# Fitting a nanobody to a charged helix and a proline loop

How can one binder satisfy both a helix studded with charges and a loop whose proline rings offer no side-chain hydrogen bonds? That is the problem at this site on a DUF4160 domain-containing protein from Leptolyngbyaceae. Acidic and basic groups sit close together on the helix, so a charge that attracts one may repel its neighbour.

The binder is a nanobody, and each variant is made from the current lead and compared with it. Every structure and binding outcome here is a computed prediction rather than a measurement. Residues are numbered sequentially along each chain, not by an antibody scheme.

Target sequence: MVPTLLQTGDIRILVYPGDHPPIHVHVVTKDRSLEVKINISGSEPIEMRPAKDERMKTTAKHTRQALKLCSDNLEMLRVGAEKYYAAQ

Starting nanobody: QVQLVESGGGLVQAGGSLRLSCAASGFTVSSYVMAWYRQAPGKEREWVAAIFSAIDATKYADSVKGRFTISRDNAKNTVYLQMNSLKPEDTAVYYCYVDMNLEYWGQGTQVTVSA

This is the structural model for those sequences.
């Protein structure tokens, strides 16, 4: 099961079973049609490119919304992500 | 300007101990996830230990649990790796690492554990 760190409106912010840093989250729409990875380890959230074997797509609008949502909730997202990584 | 400078490596007999230091500049060590990695000749770099920033926790690779301890001294802006009960298979170059939007690595310090 993939923990949801935040859900608001049509958007969910998830943390996947991951390896080691960099700390990131997945910001997905409710229907999962759009998904973007956001690095939350620094002072500002940054869009990450999908891994070679990942098939996800986003739009400029979705990415902009994801970055803002991560920025507004950065500390809470870091705590949640770090707790998840530490427990694995 | 972010810099990580490792020290404390050397040659030690199996069963011995070493303490590695990672002096950081350009950022505050308590604000970011920091880690140690190592790379033995002919092998890929592997994660060893991490110390978290937003929570008070550490995590270790299974191969070093119970023998290695990661810690930090915020006054000295330094992260440590205490390595006890060293084995020949711990022989590697050890790298300090910080996760800050970009990944930053130190130059590495050699640890050699003789049988």
């Amino acid at each position: 099961m993939v923990p949801t760190l935040l859900q608001t409106g049509d958007i969910r912010i998830l943390v996947y079973p991951g390896d080691h840093p960099p700390i990131h989250v997945h910001v997905v729409t409710k229907d999962r049609s759009l998904e973007v990875k956001i690095n939350i380890s620094g002072s500002e959230p940054i869009e990450m490119r999908p891994a070679k074997d990942e098939r996800m797509k986003t739009t400029a609008k979705h990415t902009r919304q994801a970055l803002k949502l991560c920025s507004d909730n950065l500390e809470m997202l870091r705590v949640g992500a770090e707790k998840y990584y530490a427990a694995q | 300007q972010v810099q990580l400078v490792e020290s404390g490596g050397g040659l030690v007999q199996a069963g011995g101990s070493l303490r590695l230091s990672c002096a950081a500049s350009g950022f505050t060590v308590s604000s970011y996830v920091m880690a140690w990695y190592r790379q033995a000749p002919g092998k890929e770099r592997e994660w060893v230990a991490a110390i978290f920033s937003a929570i008070d926790a550490t995590k270790y690779a299974d191969s070093v649990k119970g023998r290695f301890t990661i810690s930090r001294d915020n006054a000295k802006n330094t992260v440590y790796l205490q390595m006890n009960s060293l084995k020949p298979e711990d022989t590697a170059v050890y790298y300090c690492y910080v996760d800050m939007n970009l990944e930053y690595w130190g130059q590495g310090t050699q640890v050699t554990v003789s049988a």

At the start, the nanobody's CDR2 loop lies against the target helix around Glu82. CDR1 and CDR3 meet the target's Pro21 and Pro22, and CDR3 also reaches the stretch around target Ser41.

## Phe52Ile/Tyr97Gln

True or false: Phe52Ile/Tyr97Gln is predicted to bind less tightly than the starting design.

Result: True, by a wide margin. In the starting design, CDR2's Phe52 rests against target Glu82, Tyr85 and Ala86, while CDR3's Tyr97 covers target Pro21. With both rings gone, the nanobody has no reliable placement, perhaps because it loses nonpolar contact on two patches at once.

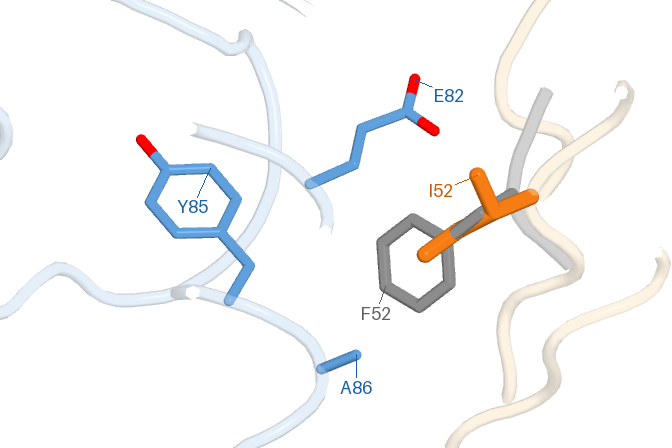
Phe52Ile overlaid on the earlier pose, with the old side chain gray, the new one orange, and target Glu82, Tyr85 and Ala86 blue. Each close-up shows one of several predicted models, with close polar atoms joined by dashes; the discussion ignores those that don't recur across predictions.

## Ala54Ser/Asn101Arg

Does Ala54Ser/Asn101Arg lose predicted affinity?

Result: Yes, it does. Ala54 in CDR2 touches target Arg78 and Val79, and Asn101 in CDR3 hydrogen-bonds to the target backbone at Gly42 and Glu44. A long arginine may be unable to reproduce those bonds, though the variant's position is too uncertain to tell.

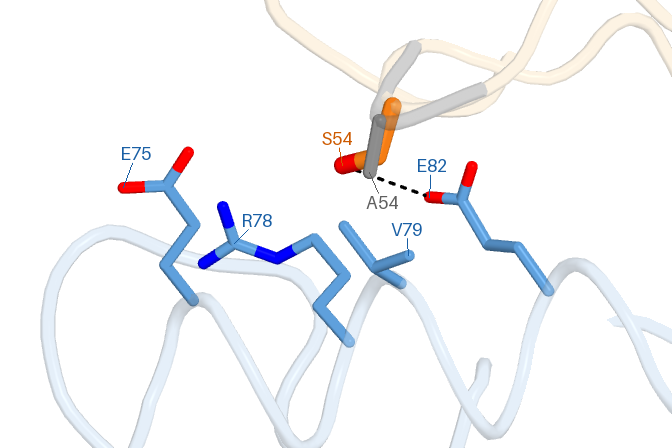
Ala54Ser beside target Glu75, Arg78, Val79 and Glu82.

## Ala54Tyr/Asn101Asp

If we introduce Ala54Tyr/Asn101Asp, should we expect the binder to improve?

Result: No, expect a decline. No dependable complex emerges. Tyrosine adds bulk beside the helix, and aspartate lacks the amide with which asparagine donates hydrogen bonds, so either mutation could be responsible.

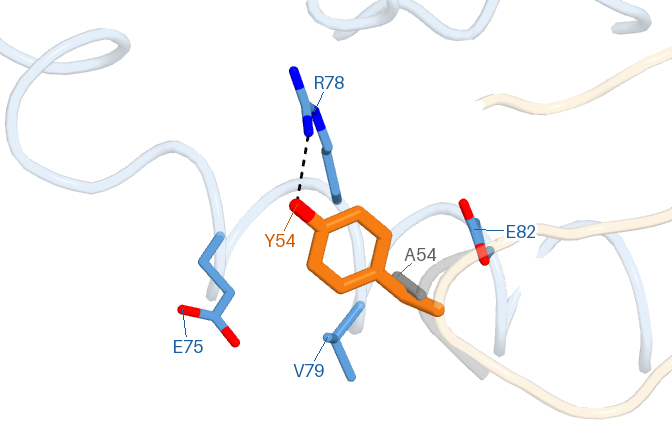
Ala54Tyr beside target Glu75, Arg78, Val79 and Glu82.

## Ala54Arg/Asp99Ser

For predicted binding, is Ala54Arg/Asp99Ser an upgrade or a downgrade?

Result: An upgrade, and it becomes the current lead. Arg54 keeps alanine's backbone hydrogen bond to target Glu82 and adds a salt bridge to Glu75, despite the target's positive Arg78 nearby. In CDR3, Ser99 stays against target Pro22 but hydrogen-bonds to Asn39, where aspartate bonded to Ser41. The nanobody's Ser53 also gains a bond to target Arg78. Either mutation, or both, may supply the benefit.

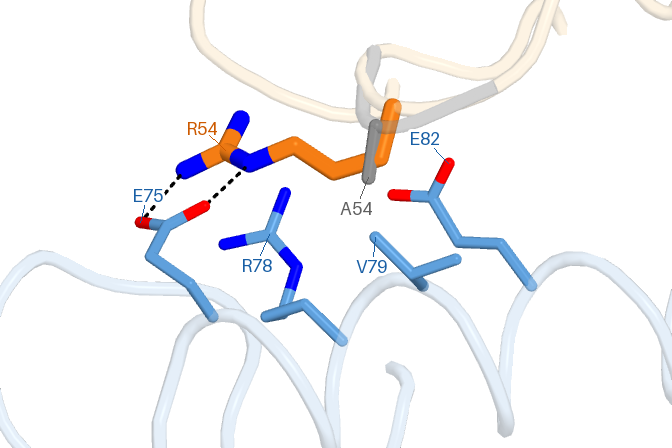
Ala54Arg with target Glu75, Arg78, Val79 and Glu82.

## Ala57Ile/Ser99His

Relative to the current lead, would Ala57Ile/Ser99His be expected to raise or lower binding?

Result: Lower it sharply, most likely. CDR2's Ala57 only grazes target Ala86, and Ser99 sits by target Pro22 and Asn39. Both replacements are larger, so crowding could explain why the variant finds no convincing fit.

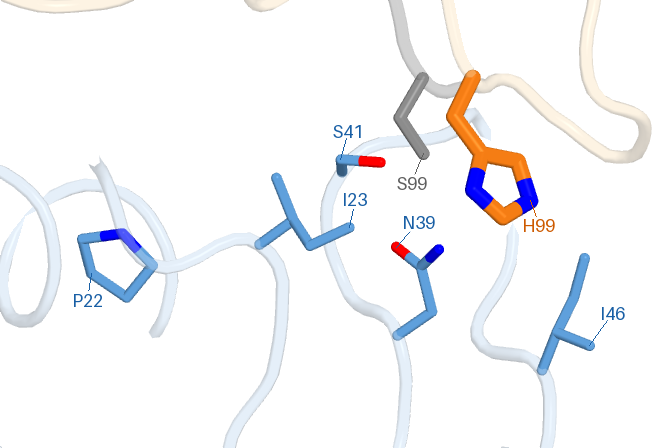
Ser99His among target Pro22, Ile23, Asn39, Ser41 and Ile46.

## Ala35Trp/Ile55Lys

Does Ala35Trp/Ile55Lys gain or lose affinity?

Result: It loses a great deal of predicted affinity, and its placement is unresolved. Ala35 in CDR1 meets target Pro21, where tryptophan may not fit. Ile55 in CDR2 lies along target Glu82 and Lys83, so a lysine there would face a like charge as well as an opposite one.

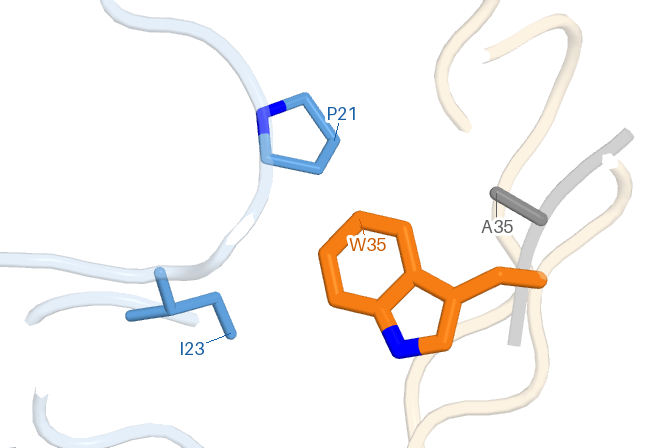
Ala35Trp next to target Pro21 and Ile23.

## Ala35Leu/Ile55Lys

True or false: Ala35Leu/Ile55Lys is predicted to bind less tightly than the current lead.

Result: True, far less tightly. Offering target Pro21 a leucine instead of a tryptophan still yields no trustworthy complex. The shared Lys55 is a suspect, but leucine is also considerably bigger than alanine.

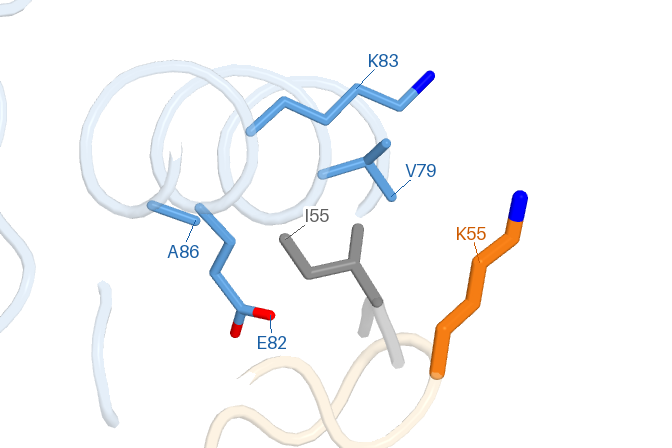
Ile55Lys overlaid on the earlier pose, with target Val79, Glu82, Lys83 and Ala86.

## Val33Ala/Arg54Ser

Does Val33Ala/Arg54Ser lose affinity?

Result: No, predicted affinity is roughly preserved, and the current lead stays. In CDR1, Ala33 keeps valine's contact with target Ile23 but gives up Pro21 and Glu82. Ser54 loses the salt bridge to target Glu75 while keeping the backbone bond to Glu82.

New contacts may compensate: the nanobody's Phe52 reaches target Pro21 and Ile23, and its Lys59 bonds to the backbone of target Asp19. In this setting, the salt bridge appears dispensable.

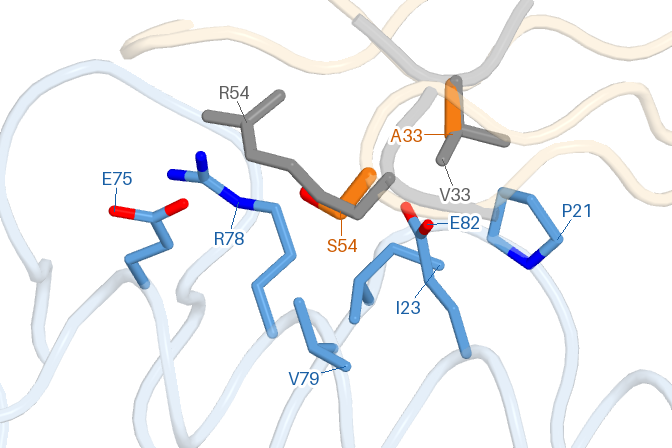
Arg54Ser and Val33Ala with target Pro21, Ile23, Glu75, Arg78 and Glu82.

## Ile55Arg/Ser99Thr

Should we expect Ile55Arg/Ser99Thr to improve the binder?

Result: No, expect a steep decline. Arginine puts a positive charge where Ile55 lay against target Lys83, and threonine adds a methyl group where Ser99 met target Pro22 and Asn39. Without a reliable structure, repulsion and crowding both remain possible causes.

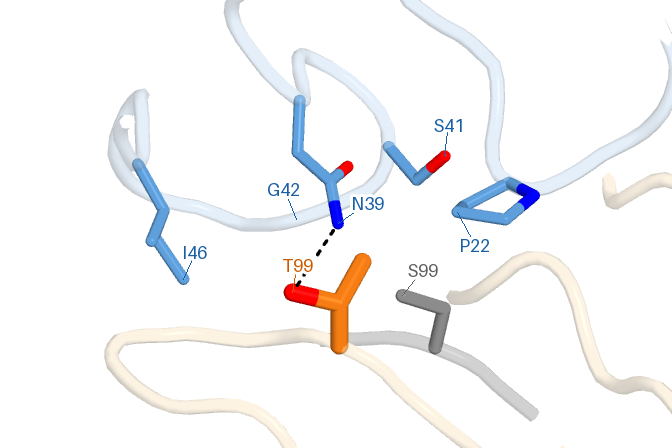
Ser99Thr near target Pro22, Asn39 and Ser41.

## Arg54Leu/Ser99Asp

Is Arg54Leu/Ser99Asp an upgrade or a downgrade for modelled binding?

Result: A downgrade. Leu54 still lies against target Arg78, Val79 and Glu82 but cannot pair with Glu75. Asp99 keeps the bond to target Asn39 and adds bonds to Ser41, while the nanobody's Tyr32 and Ser53 lose their contacts with target Gly42 and Arg78, respectively. The added hydrogen bonds may not repay the cost of stripping water from a carboxylate.

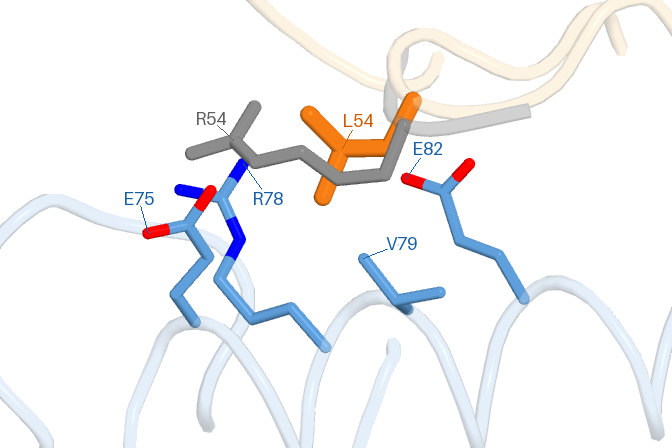
Arg54Leu beside target Glu75, Arg78, Val79 and Glu82.

## Tyr97Phe/Glu103Asp

Would Tyr97Phe/Glu103Asp be expected to raise or lower binding?

Result: Raise it, most likely, and both CDR3 mutations join the current lead. Tyr97 covered target Pro21, whereas Phe97 covers Pro22 as well. Asp103 merely brushes target Pro22 and Asn39, where glutamate made no lasting contact. A ring without a hydroxyl plausibly suits the nonpolar prolines, although its effect is not separated from that of Asp103.

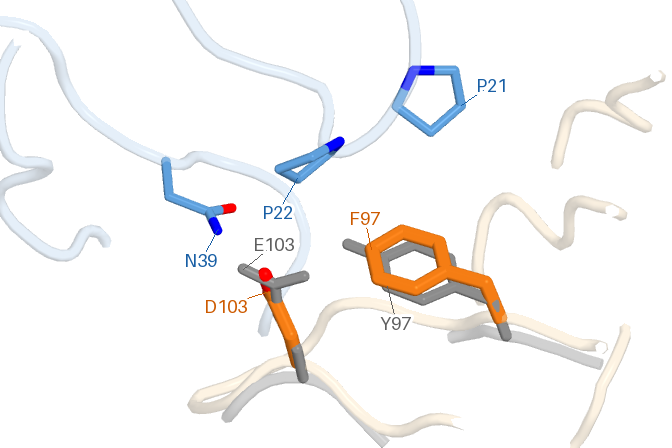
Tyr97Phe and Glu103Asp with target Pro21, Pro22 and Asn39.

## Tyr32Asn/Asn101Tyr

Does Tyr32Asn/Asn101Tyr gain or lose affinity?

Result: It loses predicted affinity. Tyr32 in CDR1 leans on target Ser41, which asparagine hardly reaches. Tyr101 turns a glancing contact with target Ile46 into a fuller one, but that apparently does not make the exchange worthwhile.

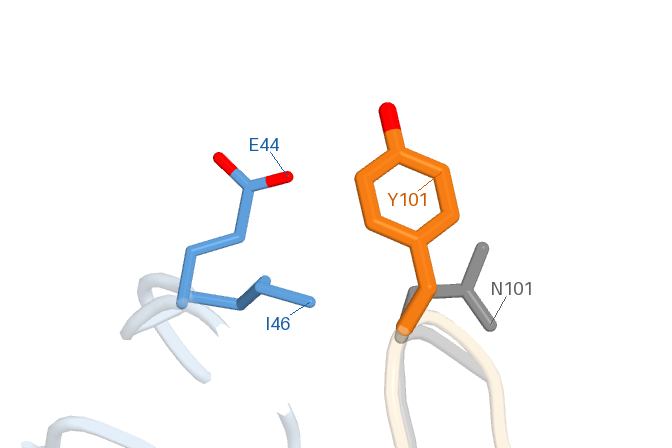
Asn101Tyr near target Glu44 and Ile46.

## Ala35Val/Ser53Arg

True or false: Ala35Val/Ser53Arg is predicted to bind less tightly than the current lead.

Result: True, and the drop is large. Val35 keeps alanine's contact with target Pro21. Arg53 forms salt bridges with target Glu75 and Glu82, but it loses serine's side-chain and backbone hydrogen bonds to Glu82 and sits near target Arg78. Meanwhile, the nanobody's Arg54 loses its own bridge to Glu75. The new charge pairs seem to displace a better arrangement, though valine may contribute too.

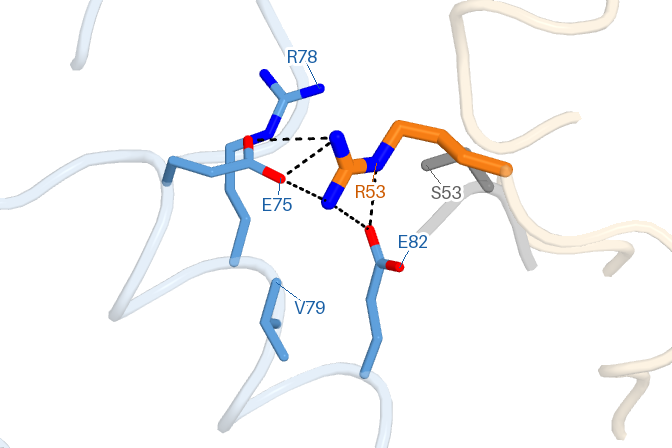
Ser53Arg among target Glu75, Arg78, Val79 and Glu82.

## Ser31Asp/Tyr32Phe

Does Ser31Asp/Tyr32Phe lose affinity?

Result: No, computed affinity is about the same, and the current lead is kept. Asp31 gives up serine's backbone hydrogen bond to target Arg78, and the ring at nanobody position 32 shifts from target Ser41 to Gly42. This part of CDR1 seems to allow some variation.

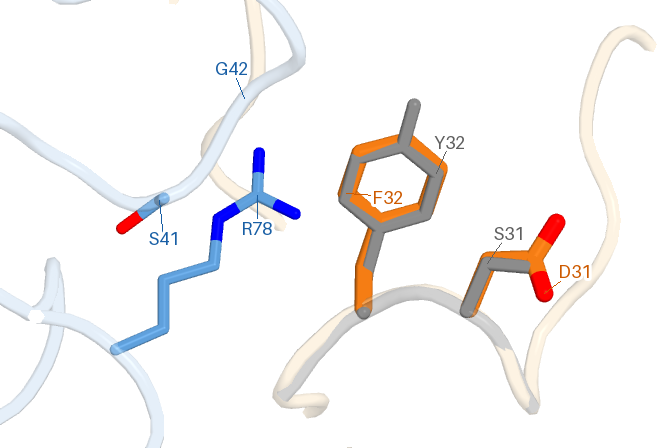
Tyr32Phe and Ser31Asp with target Ser41, Gly42 and Arg78.

## Tyr32Ala/Ser53Thr

If we introduce Tyr32Ala/Ser53Thr, should we expect an improvement?

Result: No, expect a large decline, with no settled binding geometry. Alanine removes the ring that met target Ser41. Threonine retains a hydroxyl, but its branch may disturb the close hydrogen bonding between Ser53 and target Glu82.

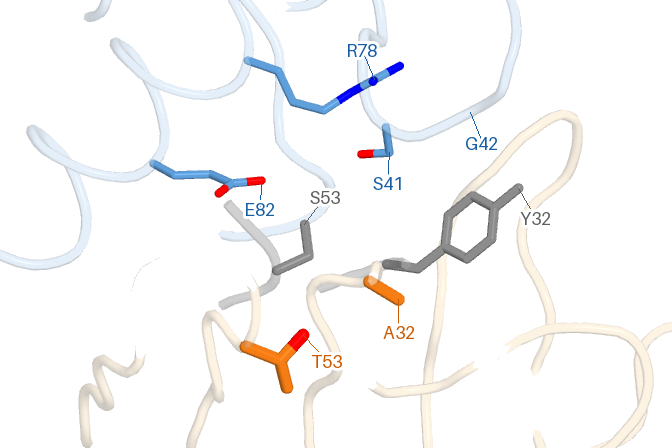
Ser53Thr and Tyr32Ala with target Ser41, Gly42, Arg78 and Glu82.

## Phe52Leu/Lys59Ile

For predicted binding, is Phe52Leu/Lys59Ile an upgrade or a downgrade?

Result: A large upgrade, and both CDR2 mutations are carried forward. Leu52 keeps phenylalanine's contacts with target Glu82 and Ala86 but leaves Tyr85. Ile59 now rests against that tyrosine, replacing lysine's hydrogen bonds to the target backbone at Tyr85 and Gln88. Nonpolar contact may suit this end of the helix better than a flexible charge does, and the mutations may work as a pair.

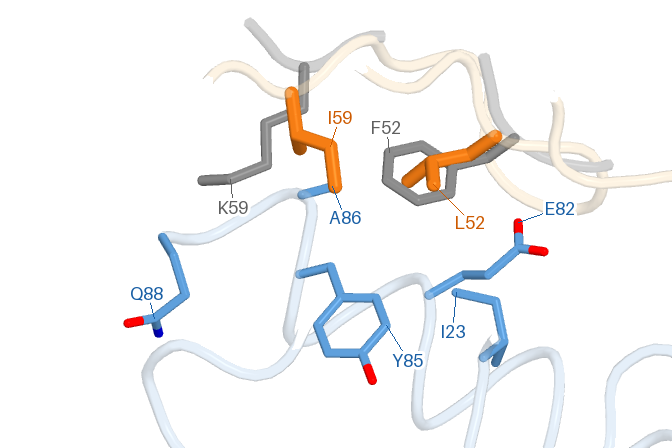
Phe52Leu and Lys59Ile with target Ile23, Glu82, Tyr85, Ala86 and Gln88.

## Ile55Lys/Phe97Trp

Relative to the current lead, would Ile55Lys/Phe97Trp be expected to raise or lower binding?

Result: Lower it greatly, most likely. The variant cannot be placed with any assurance. Lysine again replaces the isoleucine beside target Glu82 and Lys83, and tryptophan may overfill the space that Phe97 occupies against target Pro21 and Pro22.

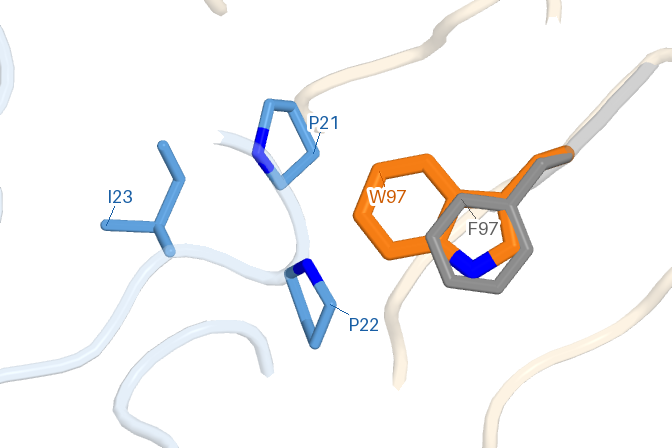
Phe97Trp overlaid on the earlier pose, with target Pro21, Pro22 and Ile23.

## Arg54Ser/Ser99Glu

Does Arg54Ser/Ser99Glu gain or lose affinity?

Result: It suffers a large predicted loss. Ser54 trades the salt bridge with target Glu75 for a side-chain hydrogen bond to Glu82. Glu99 retains the contacts with target Pro22 and Asn39. Elsewhere, the nanobody's Ala35 and Phe97 come off target Pro21 and its Ser53 loses a bond to Glu82, although its Ile59 gains target Pro21 and Ala86.

Since Ser54 was tolerated alongside Val33Ala, the longer, charged Glu99 is the likelier cause.

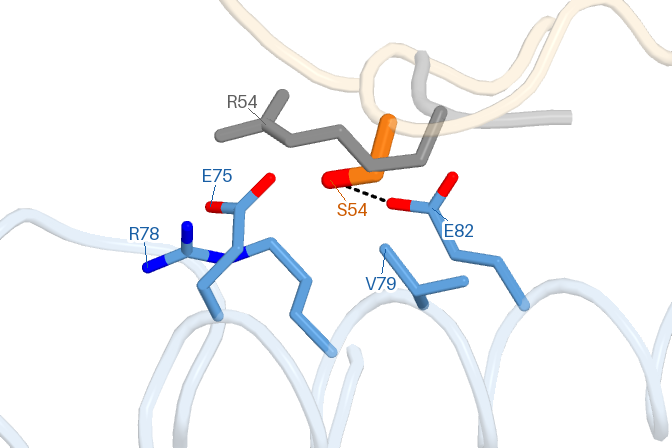
Arg54Ser beside target Glu75, Arg78, Val79 and Glu82.

## The final design

The best design is Phe52Leu/Ala54Arg/Lys59Ile/Tyr97Phe/Asp99Ser/Glu103Asp. It is predicted to bind far better than the starting nanobody, and its interface is modelled with confidence.

Final sequence: QVQLVESGGGLVQAGGSLRLSCAASGFTVSSYVMAWYRQAPGKEREWVAAILSRIDATIYADSVKGRFTISRDNAKNTVYLQMNSLKPEDTAVYYCFVSMNLDYWGQGTQVTVSA

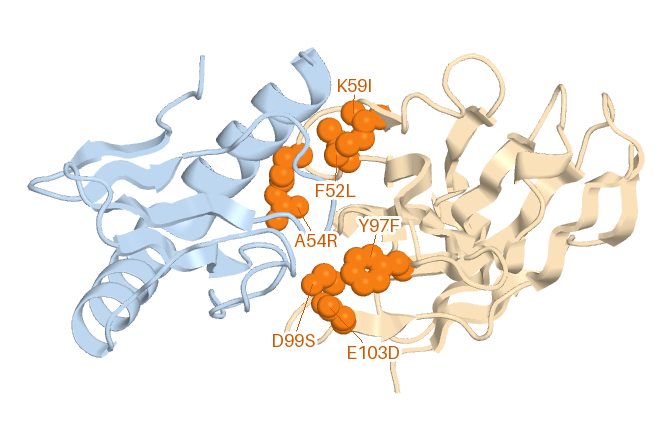
The final complex, with the target pale blue, the nanobody pale orange and the side chains that differ from the start as orange spheres.

## What this target wants from a binder

Mutations always came in pairs, so preferences at single positions are inferences. Along the helix, the predictions favor a CDR2 that holds target Glu82 through the backbone of residues 53 to 55 and the small hydroxyl side chain of Ser53. Aliphatic Leu52, Ile55 and Ile59 cover the target from Glu82 to Ala86. Arg54 pairs with target Glu75, though serine can stand in for it in one setting.

Around target Pro21 and Pro22, the predictions favor a largely nonpolar lining: small Val33, Ala35 and Ala50, with aromatic Trp47 and Phe97. Small, neutral Ser99 bonds to target Asn39, and a ring at nanobody position 32 seems worth keeping. From the framework, Tyr37 bonds to the backbone of target Pro21, and Glu44 pairs with target Lys52.

The changes to avoid in the nanobody are a positive charge at 55, anything larger than alanine at 35, and anything larger than serine at 53 or 99. Every variant that introduces one of these is predicted to bind less well, even when it adds salt bridges or hydrogen bonds.